The target is a bacterial MarR family EPS-associated transcriptional regulator.

Target sequence: MLTALNRHTTQKSLAQELGYSVGKVNYILKALIDKGLVKVENFVTSESKKNYRYLLTAQGIREKIAITEAFIARKKREYEMLQRELESDRSSLGEGR

Starting minibinder: GEEEEFEDFDDDDDEEFYRIAGQVLDAAAEGDTEKVIEILDSADNPDIADQVYELLLLIMLAL

Predicted structure:
């Protein structure tokens, strides 16, 4: 019972945090599995509960690293742009232009 | 009403999202990480590219 609720809640929580539909979340996850970046493992806990989990494959980990690095670089560029805008705004206020 | 928003989405944005996501995931399956990055950085709508980046990474981080 709790495991099924936790799984459902986690997927909904992901969609809620990003404002994405559950459909987009499910699409990406299913595609990751289909393309060999994620695998599904079923297991039974010591409490005899039937559970499953998603695991990155070795290829999935490599892609996660690359995509993470690219996203960080993208966000760093955005951050630097905002910093420059802030300095420009402060200079304009100080100059009285 | 779980499904009212199915059709309230801007269909152009959803089509673009799934197209870009599919291309990215195909390139990733081939191990072509430079292609993955090129697809995302050349997207016509950078907000959709951000959505693909963010959702993909959020799912991978949750694993």
């Amino acid at each position: 019972m709790l495991t099924a609720l936790n799984r459902h809640t986690t997927q909904k929580s992901l969609a809620q945090e990003l404002g994405y539909s559950v459909g987009k979340v499910n699409y990406i996850l299913k595609a990751l599995i289909d393309k060999g970046l994620v695998k599904v493992e079923n297991f039974v806990t010591s409490e005899s509960k039937k559970n499953y989990r998603y695991l990155l494959t070795a290829q999935g980990i490599r892609e996660k690293i690359a995509i993470t690095e690219a996203f960080i670089a993208r966000k760093k560029r955005e951050y630097e742009m905002l910093q420059r805008e802030l300095e420009s705004d402060r200079s304009s206020l100080g100059e009285g232009r | 009403g779980e499904e009212e928003e199915f059709e309230d989405f801007d269909d152009d944005d959803d089509e673009e999202f799934y197209r870009i996501a599919g291309q990215v995931l195909d390139a990733a399956a081939e191990g072509d990480t430079e292609k993955v990055i090129e697809i995302l950085d050349s997207a016509d709508n950078p907000d959709i590219a951000d959505q693909v980046y963010e959702l993909l990474l959020l799912i991978m981080l949750a694993l």

All structures and binding changes here are computed rather than measured, with each outcome reflecting how a prediction model judges that mutant's interface.

Q: What happens when the starting binder takes three substitutions, Asp26 to Gln, Ala29 to Ile and Leu61 to Met?

A: Computed binding goes down. Gln26 offers only a hydrogen bond where Asp26 forms a salt bridge with target Lys35. Ile29 adds contact with target Leu37, but Met61 only grazes target Lys64, which Leu61 rests against. Any of the three could be responsible. The starting design remains the parent, the best design so far, on which the next mutant is built.

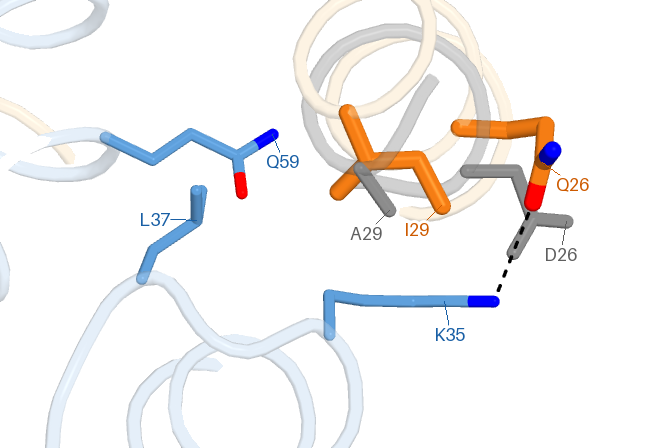
Binder Ala29 to Ile and Asp26 to Gln near target Lys35, Leu37 and Gln59, with old side chains gray, new ones orange and target residues blue. Throughout, dashed lines are the polar contacts of just the one model drawn; the text follows the consensus of the predictions, so the two can differ.

Q: What does Met60 to Phe do in the binder's third helix?

A: Predicted affinity holds steady. The ring keeps methionine's contact with target Lys64 and also reaches target Leu32 and Leu56, while binder Leu61 loses its packing on that lysine. Gain and loss may cancel, and the parent keeps Met60.

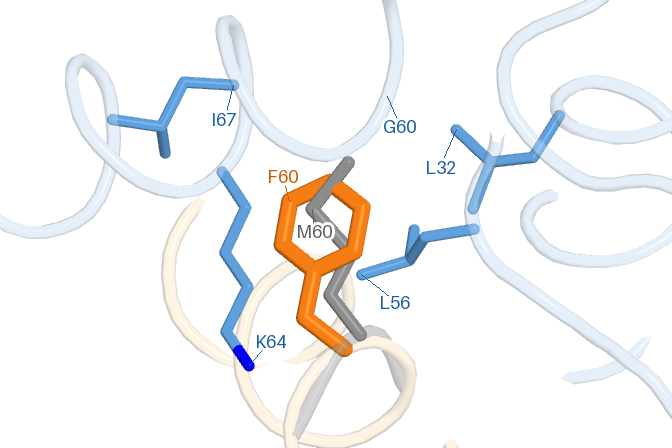
Binder Met60 to Phe, with target Leu32, Leu56 and Lys64.

Q: How does the first helix respond to Leu25 to Ile?

A: Computed binding is about the same. Like leucine, isoleucine lies against target Leu32 and Lys35, and it adds target Ile28 and Ala31. Other contacts shift both ways: binder Tyr53 gains hydrogen bonds to the target's backbone, while binder Pro46 loses its bond to target Arg74. Either branched hydrophobic side chain seems to fit, and Leu25 stays.

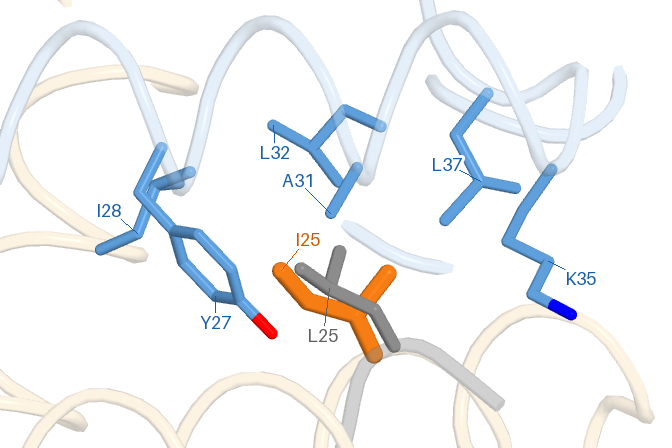
Binder Leu25 to Ile beside target Ile28, Ala31, Leu32 and Lys35.

Q: And Ala28 to Asn, further along that helix?

A: This mutant is expected to be a weaker binder. Asn28 still lies against target Glu63, but alanine's backbone hydrogen bond to target Gln59 is gone. A polar amide that finds no hydrogen-bond partner on the target may be costly to bury here. The parent is unchanged.

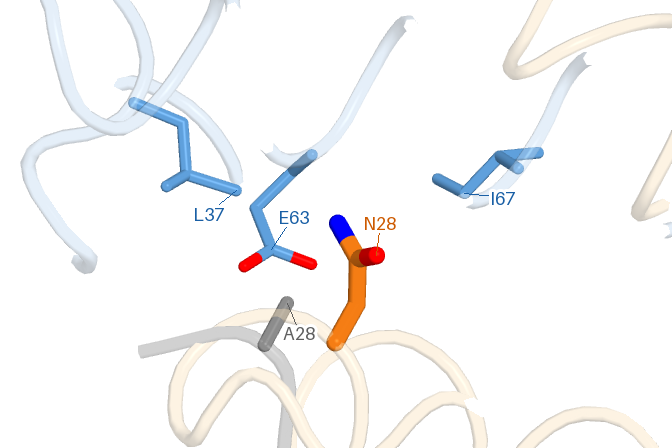
Binder Ala28 to Asn, with target Leu37, Glu63 and Ile67.

Q: What comes of Tyr53 to Phe, Leu55 to Ala and Leu61 to Ile, all in the third helix?

A: Predicted affinity hardly moves. Phe53 keeps target Ala70 and Phe71 but leaves target Ile67 and Arg74. Ala55 holds on to target Tyr20 while giving up target Lys24, Val25 and Ile28, and Ile61 only brushes the target. The contacts do not explain why so much lost packing costs so little. None of the three is kept.

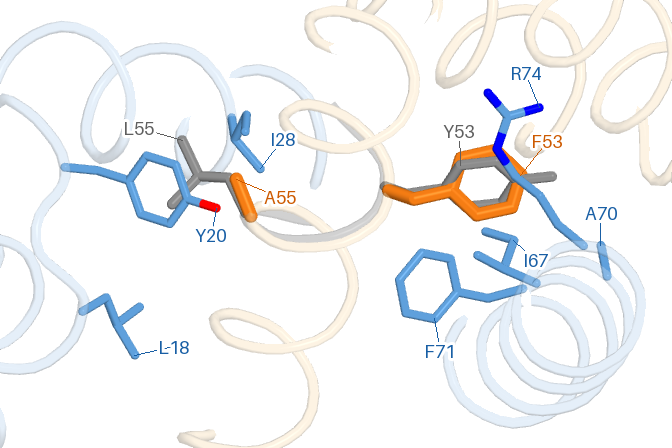
Binder Tyr53 to Phe and Leu55 to Ala, with target Tyr20, Ile28, Ile67, Phe71 and Arg74.

Q: How does the binder fare with Ala29 to Gly and Gln51 to Glu?

A: The pair is expected to enhance affinity. Gln51 makes a hydrogen bond to target Lys24, whereas the negatively charged Glu51 makes a salt bridge with it and still lies against target Tyr20. Gly29 gives up packing on target Lys35 but retains the backbone hydrogen bond to target Gln59. The charge pairing is a plausible source of the gain, though glycine may contribute too. This mutant becomes the parent.

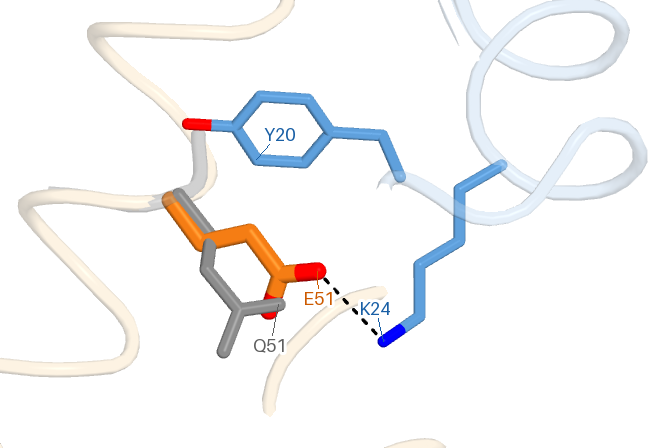
Binder Gln51 to Glu beside target Tyr20 and Lys24.

Q: What if position 29 changes again, from Gly29 to Tyr?

A: Predicted affinity falls. Tyrosine restores packing on target Lys35 and keeps the backbone bond to target Gln59, but binder Leu25 comes away from target Ile28. A side chain here may disturb how the first helix sits. Gly29 remains.

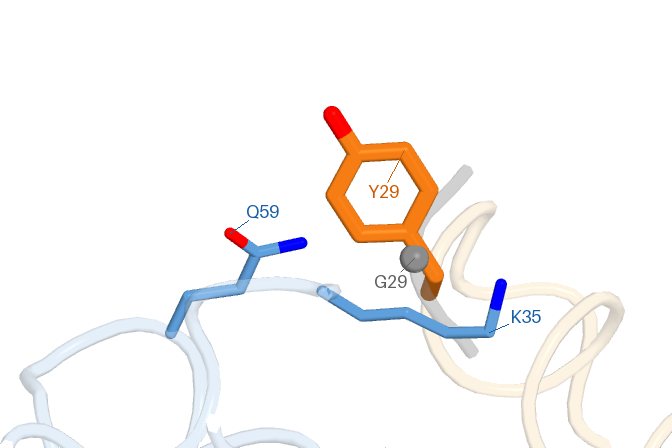
Binder Gly29 to Tyr, with target Lys35 and Gln59.

Q: What is the effect of Leu25 to Phe, Glu30 to Asn and Ala49 to Ser?

A: Computed binding goes down sharply. Phe25 keeps leucine's partners and adds target Lys35, Ser49 gains a hydrogen bond to target Arg74, and Asn30 loses glutamate's faint contact with target Gln59. Binder Leu56 shifts from target Ile28 to target Ile67. The ring may be too bulky for its site, but these contacts do not account for so large a drop. The parent stands.

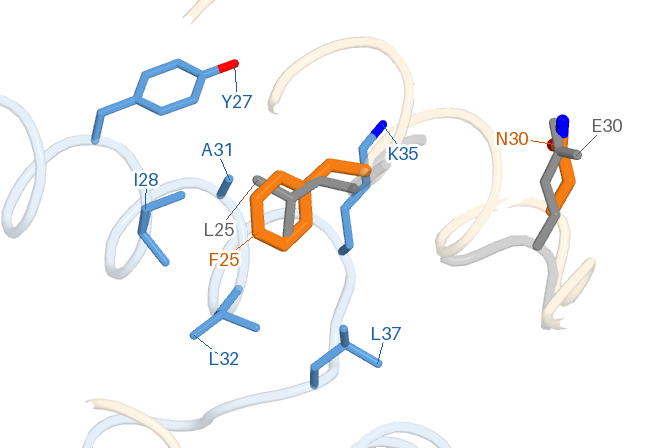
Binder Leu25 to Phe and Glu30 to Asn, with target Ile28, Ala31, Leu32 and Lys35.

Q: What about Asp14 to Tyr in the first helix, with Gly31 to Phe in the loop after it?

A: The result is expected to be a weaker binder. Tyr14 merely leans on target Lys24, where aspartate forms a salt bridge. Phe31 settles against target Gln59 and Glu63, which glycine hardly reaches, while binder Asp50 loses its salt bridge with target Lys75. Lost charge pairing or a stiffer loop could be the cause, and neither substitution is retained.

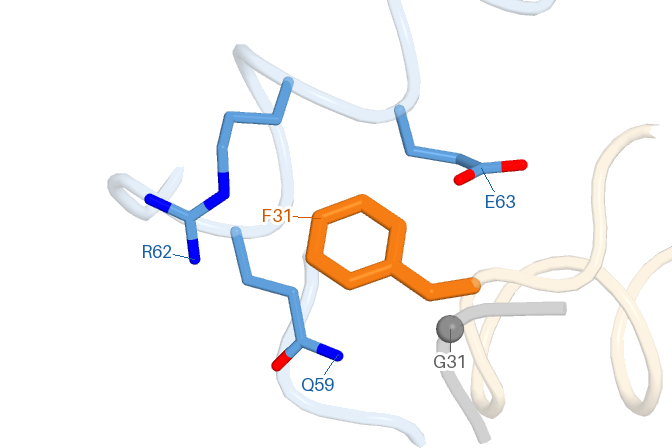
Binder Gly31 to Phe near target Gln59, Arg62 and Glu63.

Q: What does Gly29 to Leu do?

A: Predicted affinity falls steeply. Leucine packs on target Lys35, but the backbone hydrogen bond to target Gln59 disappears, and binder Leu25 again leaves target Ile28. Size alone cannot explain this, since the larger tyrosine does less harm. The site may favor the backbone freedom of glycine, which the parent keeps.

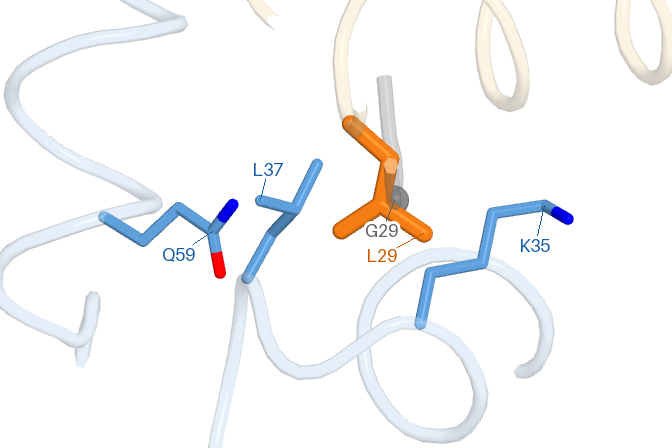
Binder Gly29 to Leu, with target Lys35, Leu37 and Gln59.

Q: How do Gly31 to Lys and Glu54 to Asp work together?

A: They are expected to reduce affinity. Lys31 rests on target Gln59 but makes no salt bridge with the nearby target Glu63. Asp54 preserves the hydrogen bond to target Tyr20 yet, being a carbon shorter, no longer reaches target Phe71. Either that lost packing or the removal of the loop glycine may matter. Both are dropped.

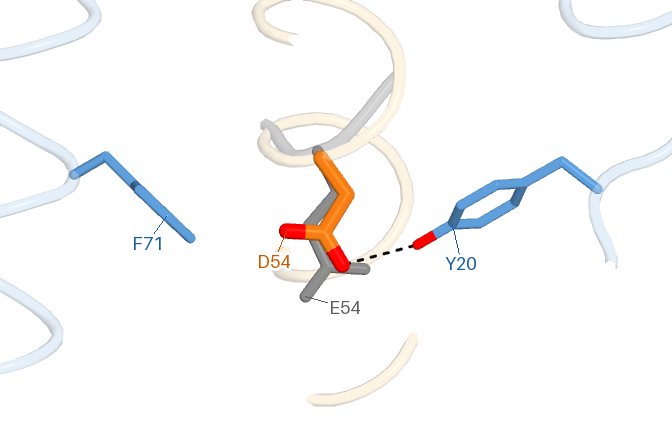
Binder Glu54 to Asp beside target Tyr20 and Phe71.

Q: What follows from Thr33 to Ser, Leu57 to Tyr and Ile59 to Val?

A: Computed binding goes down. Ser33 keeps the hydrogen bond to target Glu63 but loses target Ala66, and Val59 trades target Val25 for target Leu29. Leu57 nestles among target Ile67, Thr68 and Phe71, whereas Tyr57 only skims the threonine. Position 57 is a likely suspect, though this mutant does not isolate it. The parent carries on unchanged.

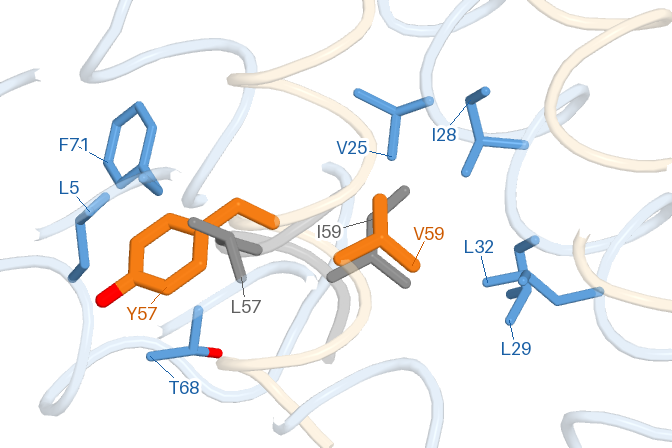
Binder Ile59 to Val and Leu57 to Tyr, with target Val25, Ile28, Leu29, Thr68 and Phe71.

Q: What happens with Leu57 to His alone?

A: Predicted affinity falls. Histidine gains a hydrogen bond to target Thr68 but abandons leucine's hydrophobic packing, and binder Glu54 also loses target Phe71. Taken with the tyrosine mutant, this suggests that the site suits an aliphatic side chain better than a ring with a polar group. Leu57 stays.

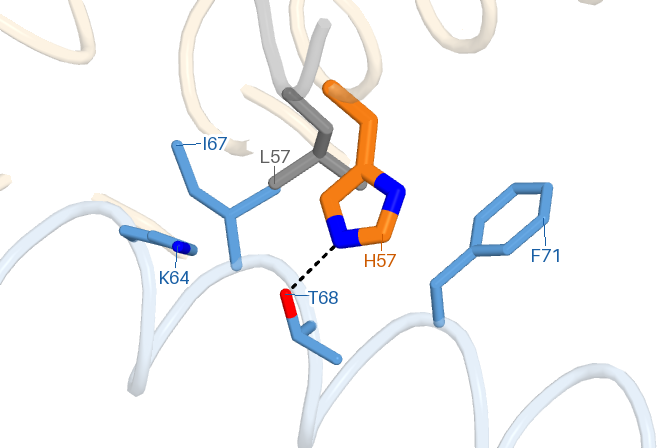
Binder Leu57 to His among target Ile67, Thr68 and Phe71.

Q: What does Val36 to Ala do in the second helix?

A: This mutant is expected to be a stronger binder. Valine packs on target Ile67, while alanine has no lasting contact with the target, so the contacts do not explain the gain. Alanine favors helices more than valine does, and its smaller size may relieve crowding. Ala36 is carried forward in the new parent.

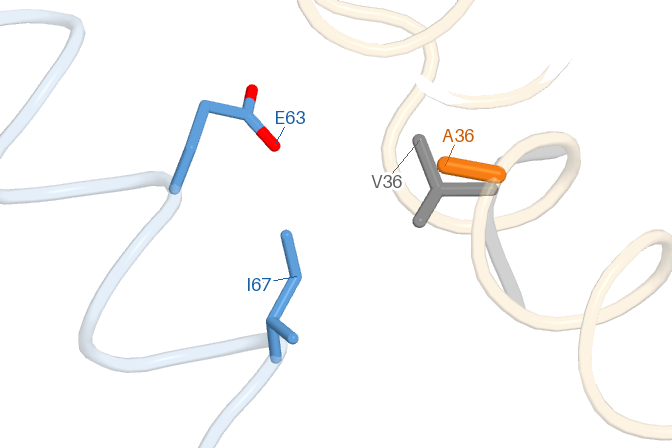
Binder Val36 to Ala near target Glu63 and Ile67.

Q: How does this parent respond to Phe17 to Leu, Leu25 to Met and Asp50 to Glu?

A: The trio is expected to reduce affinity greatly. Leu17 loses target Ile28, and Met25 leaves target Ile28 and Ala31 while picking up target Lys35. Glu50 reaches target Phe71 and keeps the salt bridge with target Lys75, but gives up the one with target Arg74. Backbone hydrogen bonds from binder Gly29 and Pro46 vanish too. Uncovering target Ile28 and releasing target Arg74 could both contribute. All three are discarded.

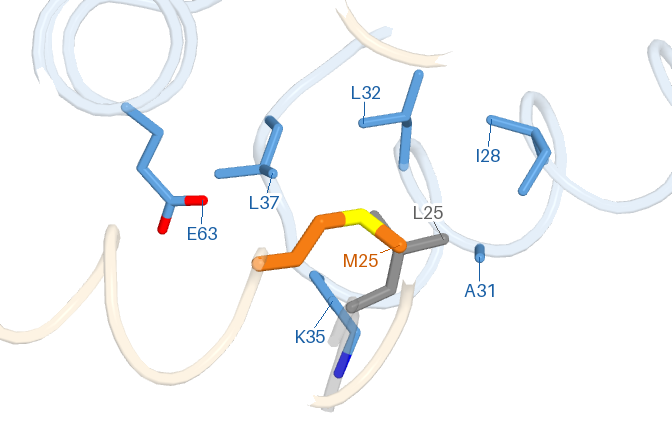
Binder Leu25 to Met, with target Ile28, Ala31, Leu32 and Lys35.

Q: What results from Ala28 to Leu, Met60 to Phe and Leu63 to Ala?

A: Predicted affinity rises. Leu28 and Phe60 both newly reach target Ile67, and Leu28 keeps its backbone hydrogen bond to target Gln59, although binder Gly29 loses its own. At the binder's tail, Ala63 stays on target Tyr54 and Leu56 but lets go of target Val38 and Arg7. Fuller hydrophobic cover of target Ile67 may be what helps. Phe60 alone is neutral in the starting design, so the gain probably depends on the other substitutions or the changed parent. All three enter the new parent.

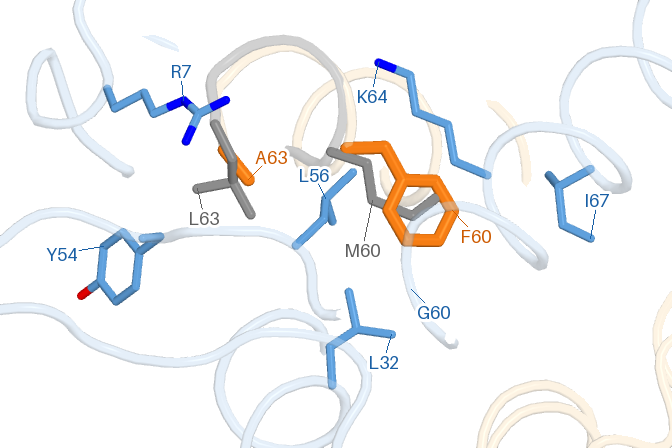
Binder Met60 to Phe and Leu63 to Ala, with target Arg7, Tyr54, Leu56, Lys64 and Ile67.

Q: What about Glu51 to Leu, Leu56 to Gly and Ala63 to Met?

A: Computed binding goes down. Leu51 still lies against target Tyr20 and Lys24 but cannot form the salt bridge. Gly56 gives up target Leu32 and may loosen the third helix, where binder Leu57 and Ile59 also lose packing. Met63 regains target Val38, which apparently does not make up for these losses. The parent is retained.

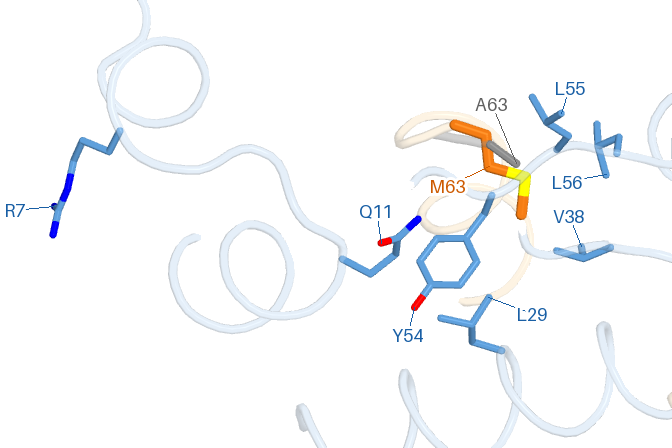
Binder Ala63 to Met near target Val38, Tyr54 and Leu56.

Q: What do Tyr18 to Arg and Glu54 to Ile bring?

A: Predicted affinity is essentially unchanged. Arg18 keeps target Tyr27 but leaves target Lys24. Ile54 cannot hydrogen bond to target Tyr20, yet still packs on it and on target Phe71. Since the Asp54 mutant keeps the bond, loses the phenylalanine and fares worse, packing may count for more here, though each mutant carries another substitution. Neither change is adopted.

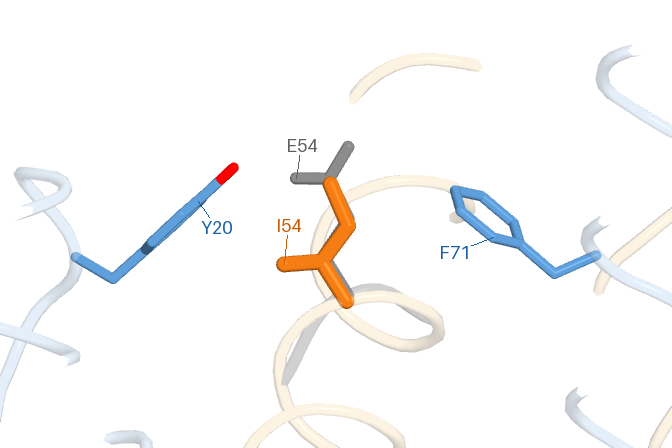
Binder Glu54 to Ile, with target Tyr20 and Phe71.

The best design overall carries Ala28 to Leu, Ala29 to Gly, Val36 to Ala, Gln51 to Glu, Met60 to Phe and Leu63 to Ala. It is expected to be a much stronger binder than the starting design, and its interface is predicted with confidence.

Final sequence: GEEEEFEDFDDDDDEEFYRIAGQVLDALGEGDTEKAIEILDSADNPDIADEVYELLLLIFLAA

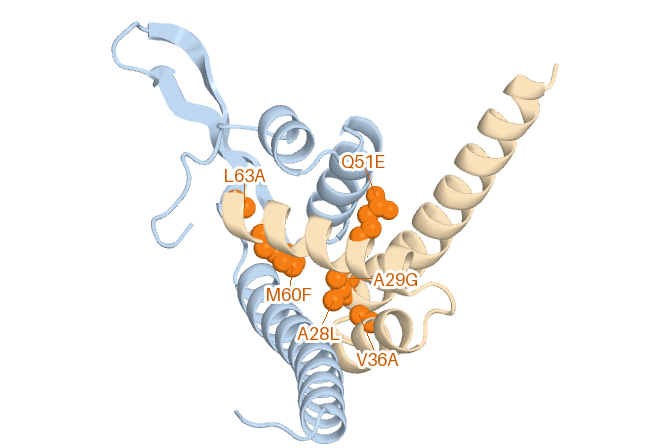
The final complex, with the target pale blue, the binder pale orange and side chains that differ from the start as orange spheres.

For this target, the predictions favor a hydrophobic core bordered by acidic side chains. Binder Phe17, Leu25 and Ile59 cover the target helix bearing Ile28 and Leu32, with leucine or isoleucine suiting position 25. Binder Leu28, Tyr53, Leu57 and Phe60 gather around target Ile67, and leucine is the preferred residue among those tried at 57. Position 54 appears to need enough reach to pack on target Phe71.

Around that core, the favored design pairs binder Asp14 and Glu51 with target Lys24, binder Asp26 with target Lys35, and binder Asp41 and Asp50 with the target's basic patch of Arg74, Lys75 and Arg77. Every mutant that replaces an acid and loses its salt bridge has lower predicted affinity, although each also carries other substitutions.

The predictions also favor staying small in places, with glycine at binder position 29 and alanine at 36. They argue against large side chains at 29, asparagine at 28 and histidine at 57, and less certainly against phenylalanine or methionine at 25 and replacing Gly31. Added contacts alone do not signal a gain in computed binding.